Q: What are the two sequences?

A: The target is a sigma-70 family RNA polymerase sigma factor from Candidatus Phytoplasma stylosanthis, possibly just one domain: MIKKAFLKKAKTRETEKLLTLFLKDKKNLKLRDKIIKNYEEFVWKMVHSFQYYPKVIEKQDLFQEGILGLPKVLHKYEDIRYSFLNYAIDIIKSNLRELIRKCHIP

The starting binder is a nanobody: QVQLQESGGGLVQPGGSLRLSCAASGSTIRFYDVGWYRQAPGKQREPVAISTIRGITTYAEPVKGRFTISRDNAQNKVYLQMNSLKPEDTAVYYCWLKDGFTGQESWGQGTQVTVSS

Predicted structure:
């Protein structure tokens, strides 16, 4: 419990610094990759929270689709005073729901 | 910036096979459309095979059924398996990436493929 909270806080501080640098240089794809790497655990948690999806979809497929939402959000994100994660949650959920929808009959 | 280095080209007899590789550095390819283009002498560079960030593949009509594009996001590599090669496949083959979110393109220096008896 305490160890997990400490790790989350340390990762959040690093990620906020990287976000600040990225806002100054949105062409820096190494920064983009590093920021997204720091959110991988969160995306996995969102994937694991989905209860209903077709059996043909593996969790790795959901994870990849969720991760693809992050570059989209990063290039639209403009102000570090607002939570990047809150902004990203809606986009990640939308991507996961769209993958699930595509695997159902139209 | 993403840097691309092709390898695997060479001289091969008609009916033979080659596997081209493209090593990417500077960013992960999982956020890119990836592909192979080719340019024969005196002709314009043309697309050969493309794999989108979501894994949709398209092929130029002359290579359908003979060529297969694949990617390895973990190793940051793109491949082109070329089977049943014909003399008209002779060209310089270029690895290509397009950032799926910014549209920025990156090109390799090319690798020569020559199909001749």
């Amino acid at each position: 419990m305490i160890k997990k909270a400490f790790l989350k806080k340390a990762k959040t501080r690093e990620t906020e610094k990287l976000l600040t640098l990225f806002l100054k240089d949105k062409k820096n794809l190494k920064l983009r990759d590093k920021i997204i790497k720091n959110y991988e655990e969160f995306v996995w948690k969102m994937v694991h929270s989905f209860q209903y999806y077709p059996k043909v979809i593996e969790k790795q497929d959901l994870f990849q689709e969720g991760i693809l939402g992050l570059p989209k959000v990063l290039h639209k994100y403009e102000d570090i005073r607002y939570s990047f994660l809150n902004y990203a949650i809606d986009i990640i959920k939308s991507n996961l729901r769209e993958l699930i929808r595509k695997c159902h009959i139209p | 910036q993403v840097q691309l280095q092709e390898s695997g080209g060479g001289l091969v007899q008609p009916g033979g096979s080659l596997r081209l590789s493209c090593a990417a550095s500077g960013s992960t390819i999982r956020f890119y459309d990836v592909g192979w283009y080719r340019q024969a002498p005196g002709k314009q560079r043309e697309p050969v095979a493309i794999s989108t960030i979501r894994g949709i593949t398209t092929y130029a009509e002359p290579v359908k059924g003979r060529f297969t594009i694949s990617r390895d996001n973990a190793q940051n590599k793109v491949y082109l398996q070329m089977n049943s090669l014909k003399p008209e496949d002779t060209a310089v083959y270029y690895c290509w990436l397009k950032d799926g979110f910014t549209g920025q393109e990156s090109w390799g220096q090319g690798t020569q493929v020559t199909v001749s008896s």

Q: Where does the nanobody sit?

A: On a mostly helical site, where the target's nonpolar I36, I67, L68 and P71 lie among charged residues such as R32, D33, E65 and K72. Numbering runs sequentially along each chain, without an antibody scheme. All structures and binding outcomes here are computed predictions, not measurements.

Q: The first round swaps the binder's F to D at position 31, in CDR1. What happens?

A: Predicted binding is far weaker. F31 rests against the target's R32, I36, I67, L68 and P71, and with aspartate the model finds no reliable pose. Burying a charge in that largely greasy patch is probably costly.

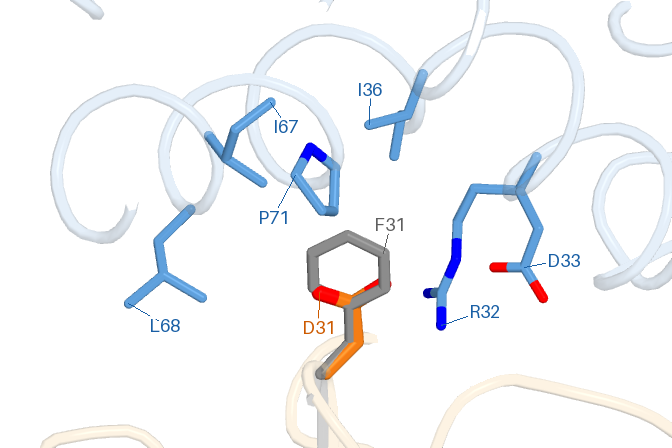
F to D at position 31, overlaid on the parent's pose near target I36, I67, L68 and P71, with the old side chain gray, the new orange and target residues blue. The close-ups each come from a single predicted structure, whose polar contacts are dashed; a bond that most other predictions lack is treated as absent in the text.

Q: And F to K at position 101, in CDR3?

A: This is a much poorer predicted binder, with no dependable placement. F101 lies across the target's L68, P71 and K72. Lysine removes the ring and may be repelled by K72.

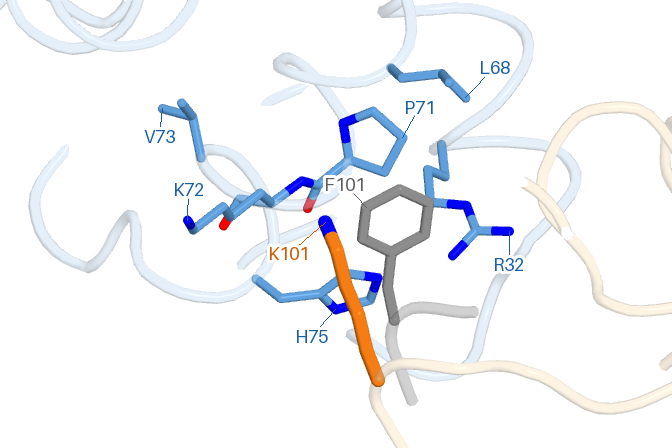
F to K at position 101, overlaid on the parent's pose near target L68, P71 and K72.

Q: What about R to L at position 54, in CDR2?

A: The swap is predicted to weaken binding greatly. R54 forms a salt bridge with the target's E65 and leans on L68. Leucine cannot pair with a charge, which may be why the docking becomes uncertain.

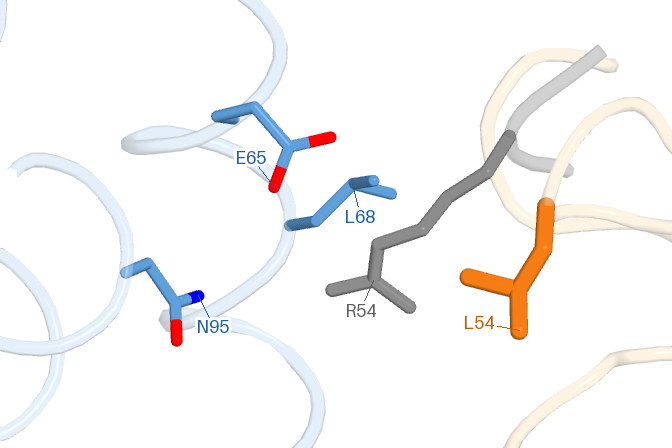
R to L at position 54, with target E65, L68 and N95.

Q: How does F to Q at position 31 fare?

A: It is less likely to bind, by the model. Of the target residues the ring covers, glutamine keeps only I36. The binder's R30 gains contacts with target F63 and Q64, but its T28 loses a backbone hydrogen bond to D33. A polar side chain seems a poor substitute even when uncharged.

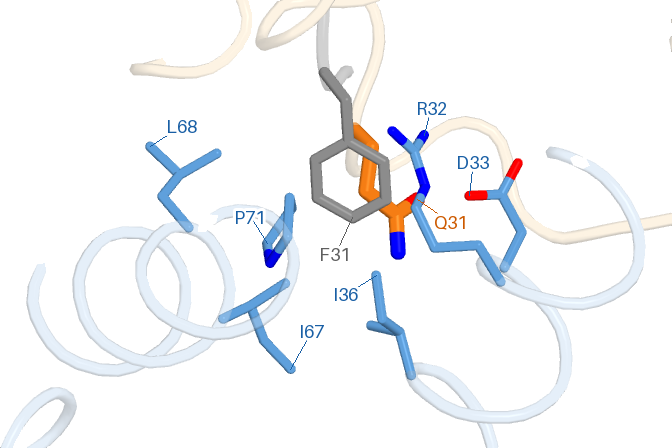
F to Q at position 31, with target I36, I67, L68 and P71.

Q: What does T to Y at position 102, in CDR3, do?

A: It is predicted to be very harmful. T102 sits against the target's H75, while the tyrosine variant has no trustworthy pose. The ring may be too bulky here.

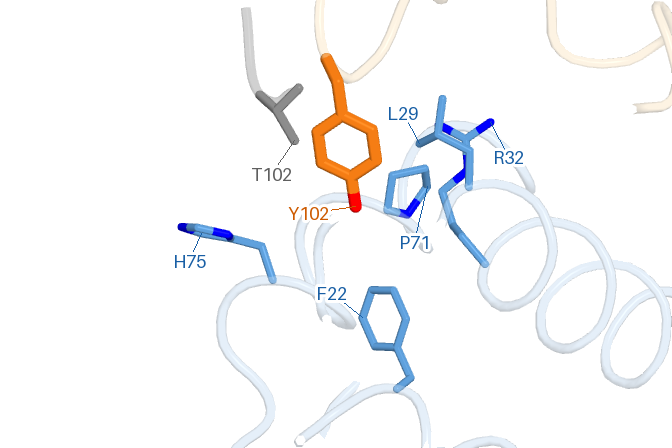
T to Y at position 102, with target L29, R32 and H75.

Q: And I to S at position 53, in CDR2?

A: Predicted binding is weaker. I53 only grazes the target's L68, whereas serine contacts it and makes a backbone hydrogen bond to Q64. However, the binder's F31 loses L68 and its T28 loses the bond to D33, so isoleucine may help position CDR1.

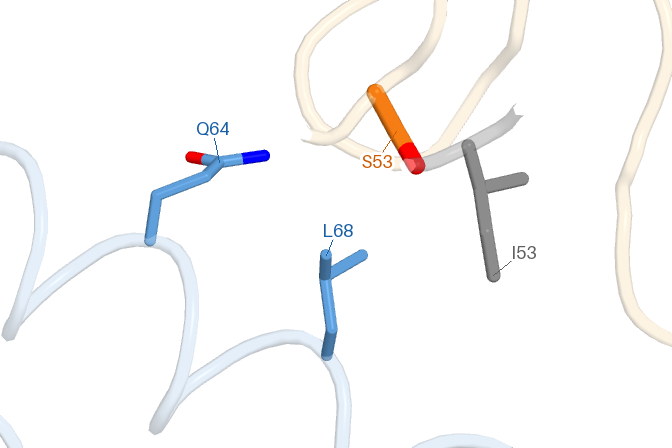
I to S at position 53, with target Q64 and L68.

Q: What comes of T to G at position 102?

A: The design is far less likely to bind, by the model, and its placement is unclear. Glycine leaves no side chain to meet the target's H75 and may loosen the loop.

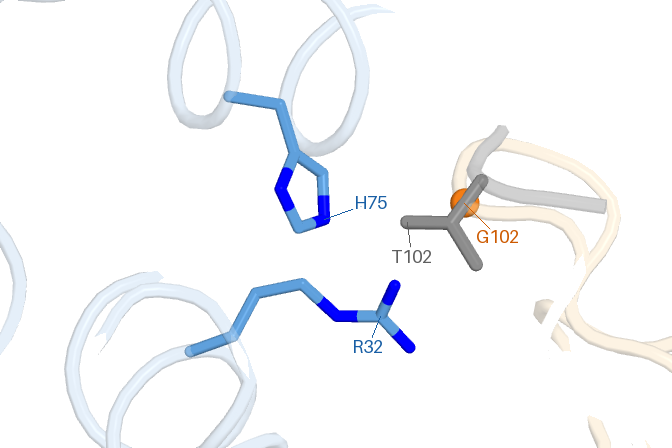
T to G at position 102, with target R32 and H75.

Q: What about F to Y at position 31?

A: It is a poorer predicted binder. Tyrosine retains the target's I36, I67 and P71 but loses R32 and L68, although the binder's I53 moves closer to L68. The patch apparently prefers a ring without a hydroxyl.

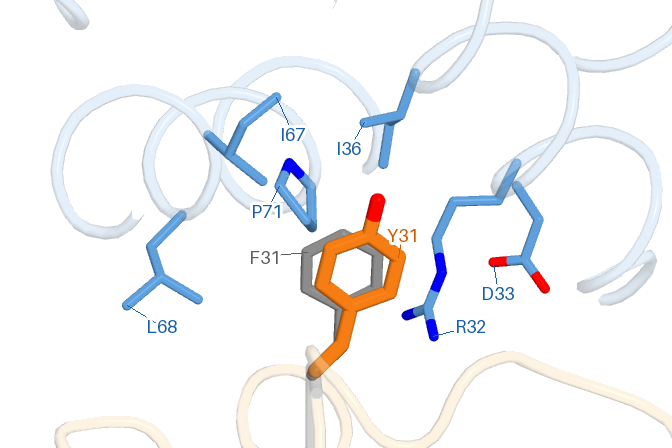
F to Y at position 31, with target R32, I36, I67, L68 and P71.

Q: And T to I at position 102?

A: This is predicted to strengthen binding, and it becomes the parent sequence. Isoleucine keeps the target's H75 and also reaches L29, as does the binder's D99. The binder's R30 trades its salt bridge with target E40 for contact with Q64. Given the tyrosine and glycine results, a medium, branched, nonpolar side chain seems to fit best.

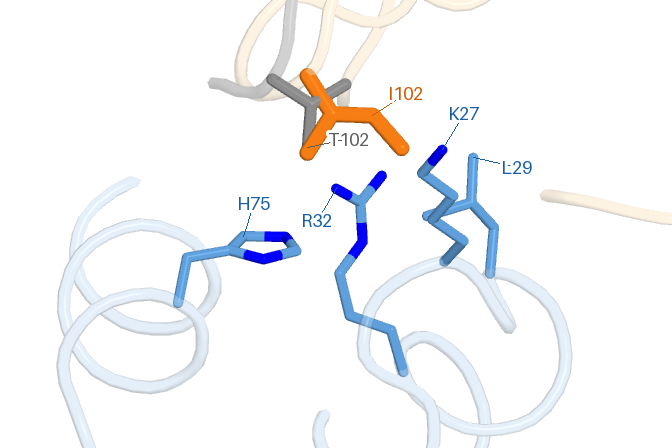
T to I at position 102, with target L29 and H75.

Q: On that parent, what does R to I at position 30, in CDR1, do?

A: It is predicted to be harmful. R30 lies against the target's Q64 and makes a backbone hydrogen bond with it, while isoleucine merely brushes I67 and L68. The binder's R54 also slips off L68. Arginine's reach and polarity probably matter.

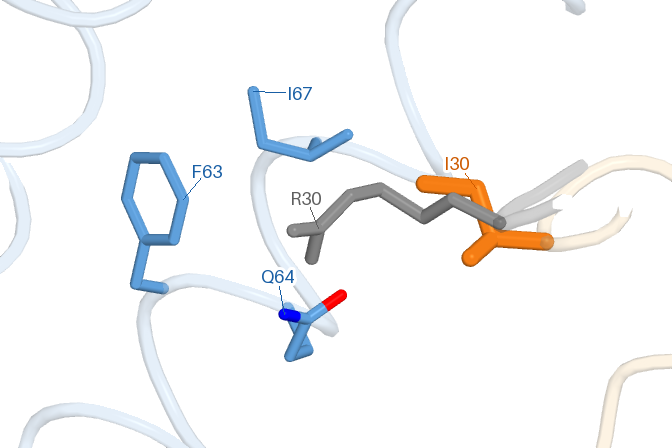
R to I at position 30, with target F63, Q64 and I67.

Q: How about F to E at position 101?

A: Predicted binding is about the same, so the parent sequence stays. Glutamate keeps the target's P71 and K72 and adds H75, while the binder's I102 shifts from H75 to K27. A negative charge near K72 may offset losing the ring, which would fit the lysine result, though no salt bridge appears.

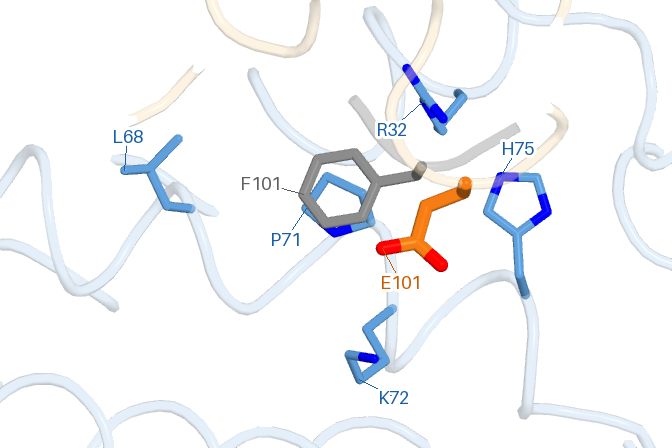
F to E at position 101, with target P71, K72 and H75.

Q: And F to M at position 101?

A: The swap is predicted to weaken binding. Methionine touches the same target residues as glutamate, and the binder's I102 again leaves H75 for K27, so contacts do not explain the difference. Perhaps methionine gives up the ring with no helpful charge in return.

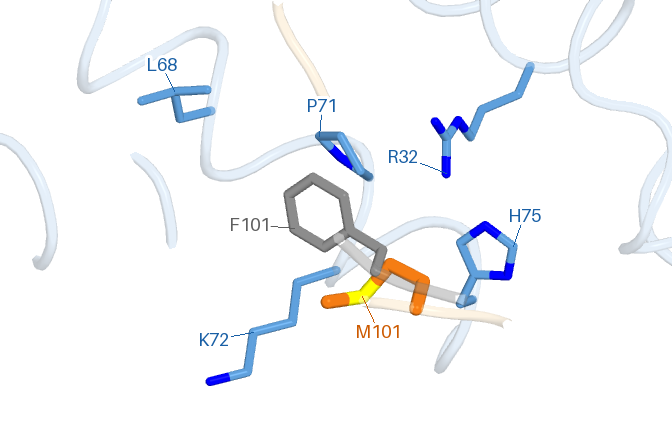
F to M at position 101, with target P71, K72 and H75.

Q: What about F to Y at position 101?

A: It is a better predicted binder and becomes the parent sequence. The ring stays against the target's P71 and K72, and tyrosine adds a hydrogen bond to the backbone of L68. That bond is the likely gain, since the hydroxyl has a partner here that it lacks at binder position 31.

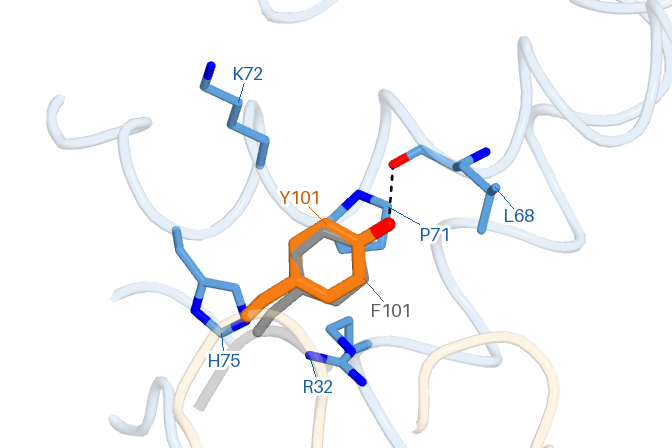
F to Y at position 101, with target L68, P71 and K72.

Q: What happens with R to D at position 30?

A: Predicted binding is much weaker, and no convincing pose emerges. In this parent, R30 hydrogen bonds to the target's Q64 and rests on I67. Aspartate is short and brings a negative charge toward target E40, either of which could hurt.

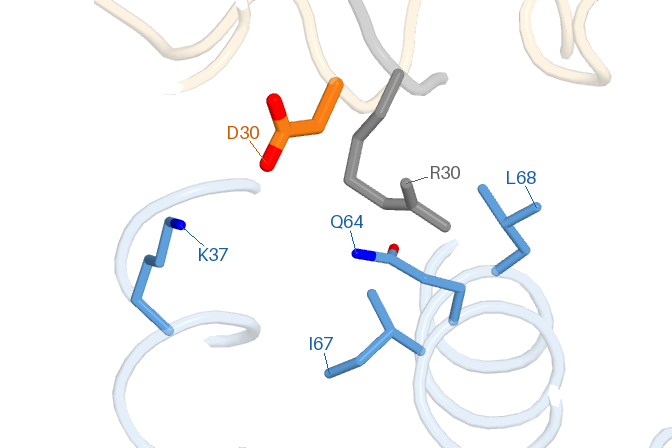
R to D at position 30, with target K37, Q64, I67 and L68.

Q: And I to V at position 53?

A: It is less likely to bind, by the model. Valine makes firmer contact with the target's L68 than isoleucine does, so the contacts leave this unexplained. As with serine, a smaller side chain may support the loops less well.

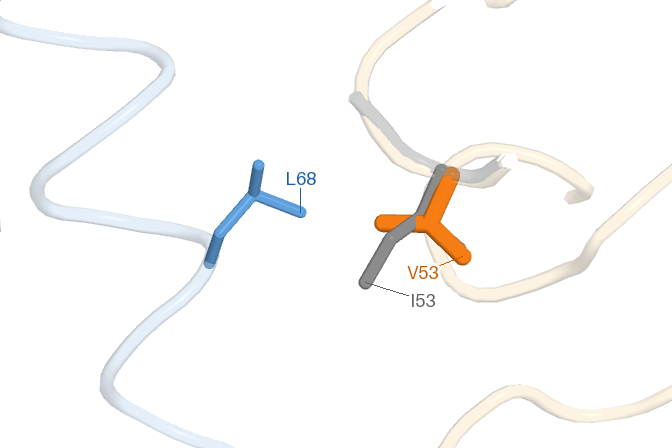
I to V at position 53, with target L68.

Q: How does D to E at position 99, in CDR3, fare?

A: It is predicted to be very harmful, although both acids form a salt bridge with the target's R32. The binder's S27 and Y32 even gain hydrogen bonds to that arginine, while its R54 loses L68. The contacts hardly account for so large a drop, but the longer side chain may displace the nanobody.

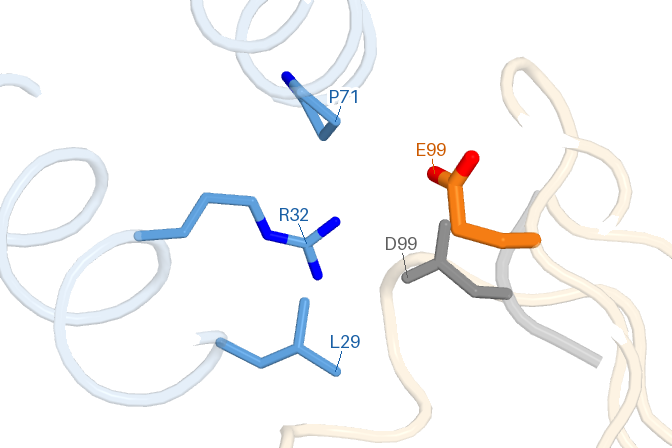
D to E at position 99, with target L29, R32 and P71.

Q: And D to V at position 99?

A: This is a far poorer predicted binder, which the model cannot place reliably. Valine cannot form the salt bridge to the target's R32. Taken with glutamate, this suggests that both charge and length matter.

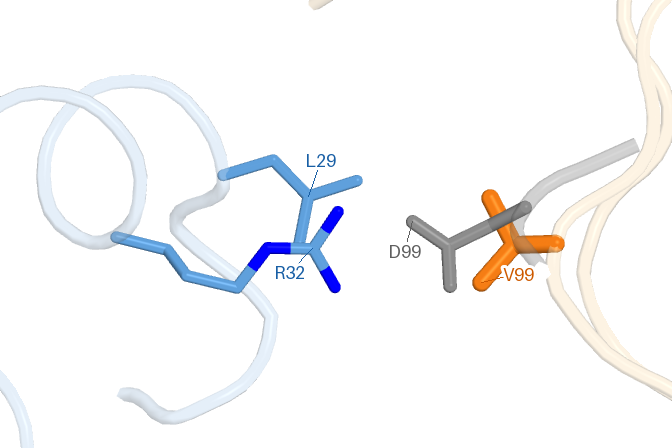
D to V at position 99, overlaid on the parent's pose near target L29 and R32.

Q: What does Y to H at position 32, in CDR1, do?

A: It is predicted to be helpful and joins the parent sequence. Both rings only skim the target's L29 and R32, but the binder's S27 now meets L29. The smaller ring may let the loop settle closer, though the evidence is thin.

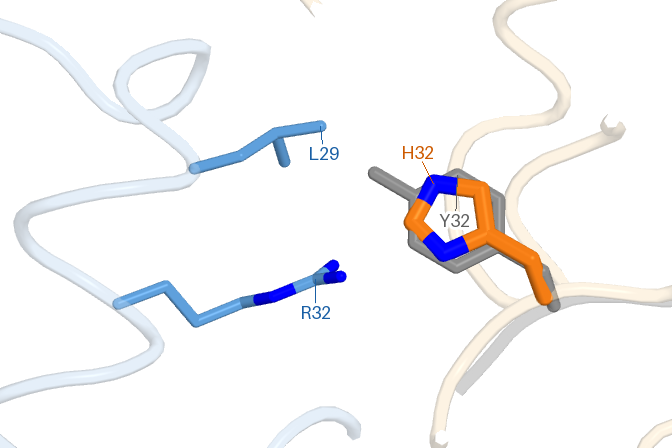
Y to H at binder position 32, with target L29 and R32.

Q: And H to E at position 32?

A: Predicted binding is far weaker. Glutamate loses histidine's light touch and holds no lasting target contact. The binder's R30 regains target E40 but leaves L68, and its S27 loses both L29 and a hydrogen bond to D33. The acid seems to disturb the seating of CDR1.

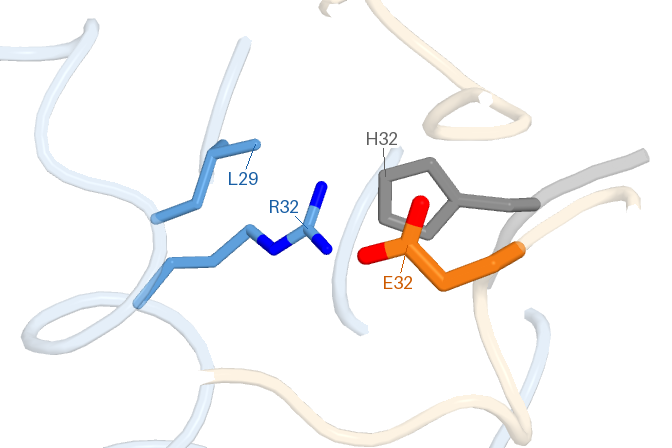
H to E at binder position 32, with target L29 and R32.

Q: Which design is best overall?

A: The one carrying T to I at position 102, F to Y at position 101 and Y to H at position 32. It is a far better predicted binder than the start, with a confidently modelled interface.

Its sequence is: QVQLQESGGGLVQPGGSLRLSCAASGSTIRFHDVGWYRQAPGKQREPVAISTIRGITTYAEPVKGRFTISRDNAQNKVYLQMNSLKPEDTAVYYCWLKDGYIGQESWGQGTQVTVSS

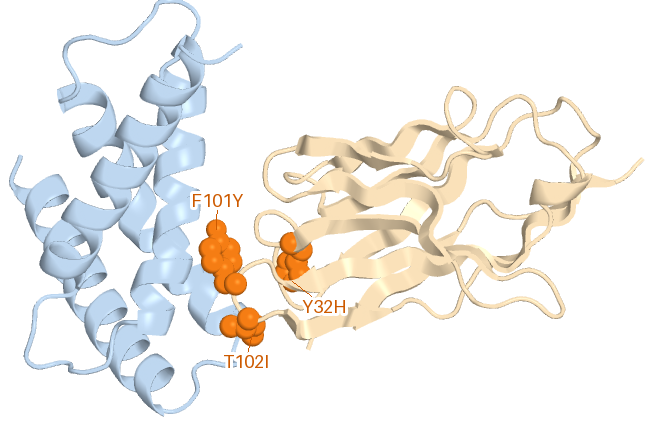
The final complex, with the target pale blue, the binder pale orange and the changed side chains as orange spheres.

Q: What does this target want from a binder?

A: The predictions favor phenylalanine at binder position 31, covering the target's I36, I67, L68 and P71. Around it they favor specific polar partners: aspartate at 99 for target R32, and arginines at 54 and 30 for target E65 and Q64. The binder's S27 and T28, never swapped, hydrogen bond to target D33.

In CDR3, they favor tyrosine at 101, lying on target P71 and K72 and bonding to the L68 backbone, and isoleucine at 102 against H75. Histidine at binder position 32 and isoleucine at 53 are preferred despite little direct contact.

They argue against polar groups at binder position 31, replacing either arginine, acid at 32, smaller residues at 53, lengthening or neutralizing the acid at 99, lysine or methionine at 101, and a large ring or glycine at 102.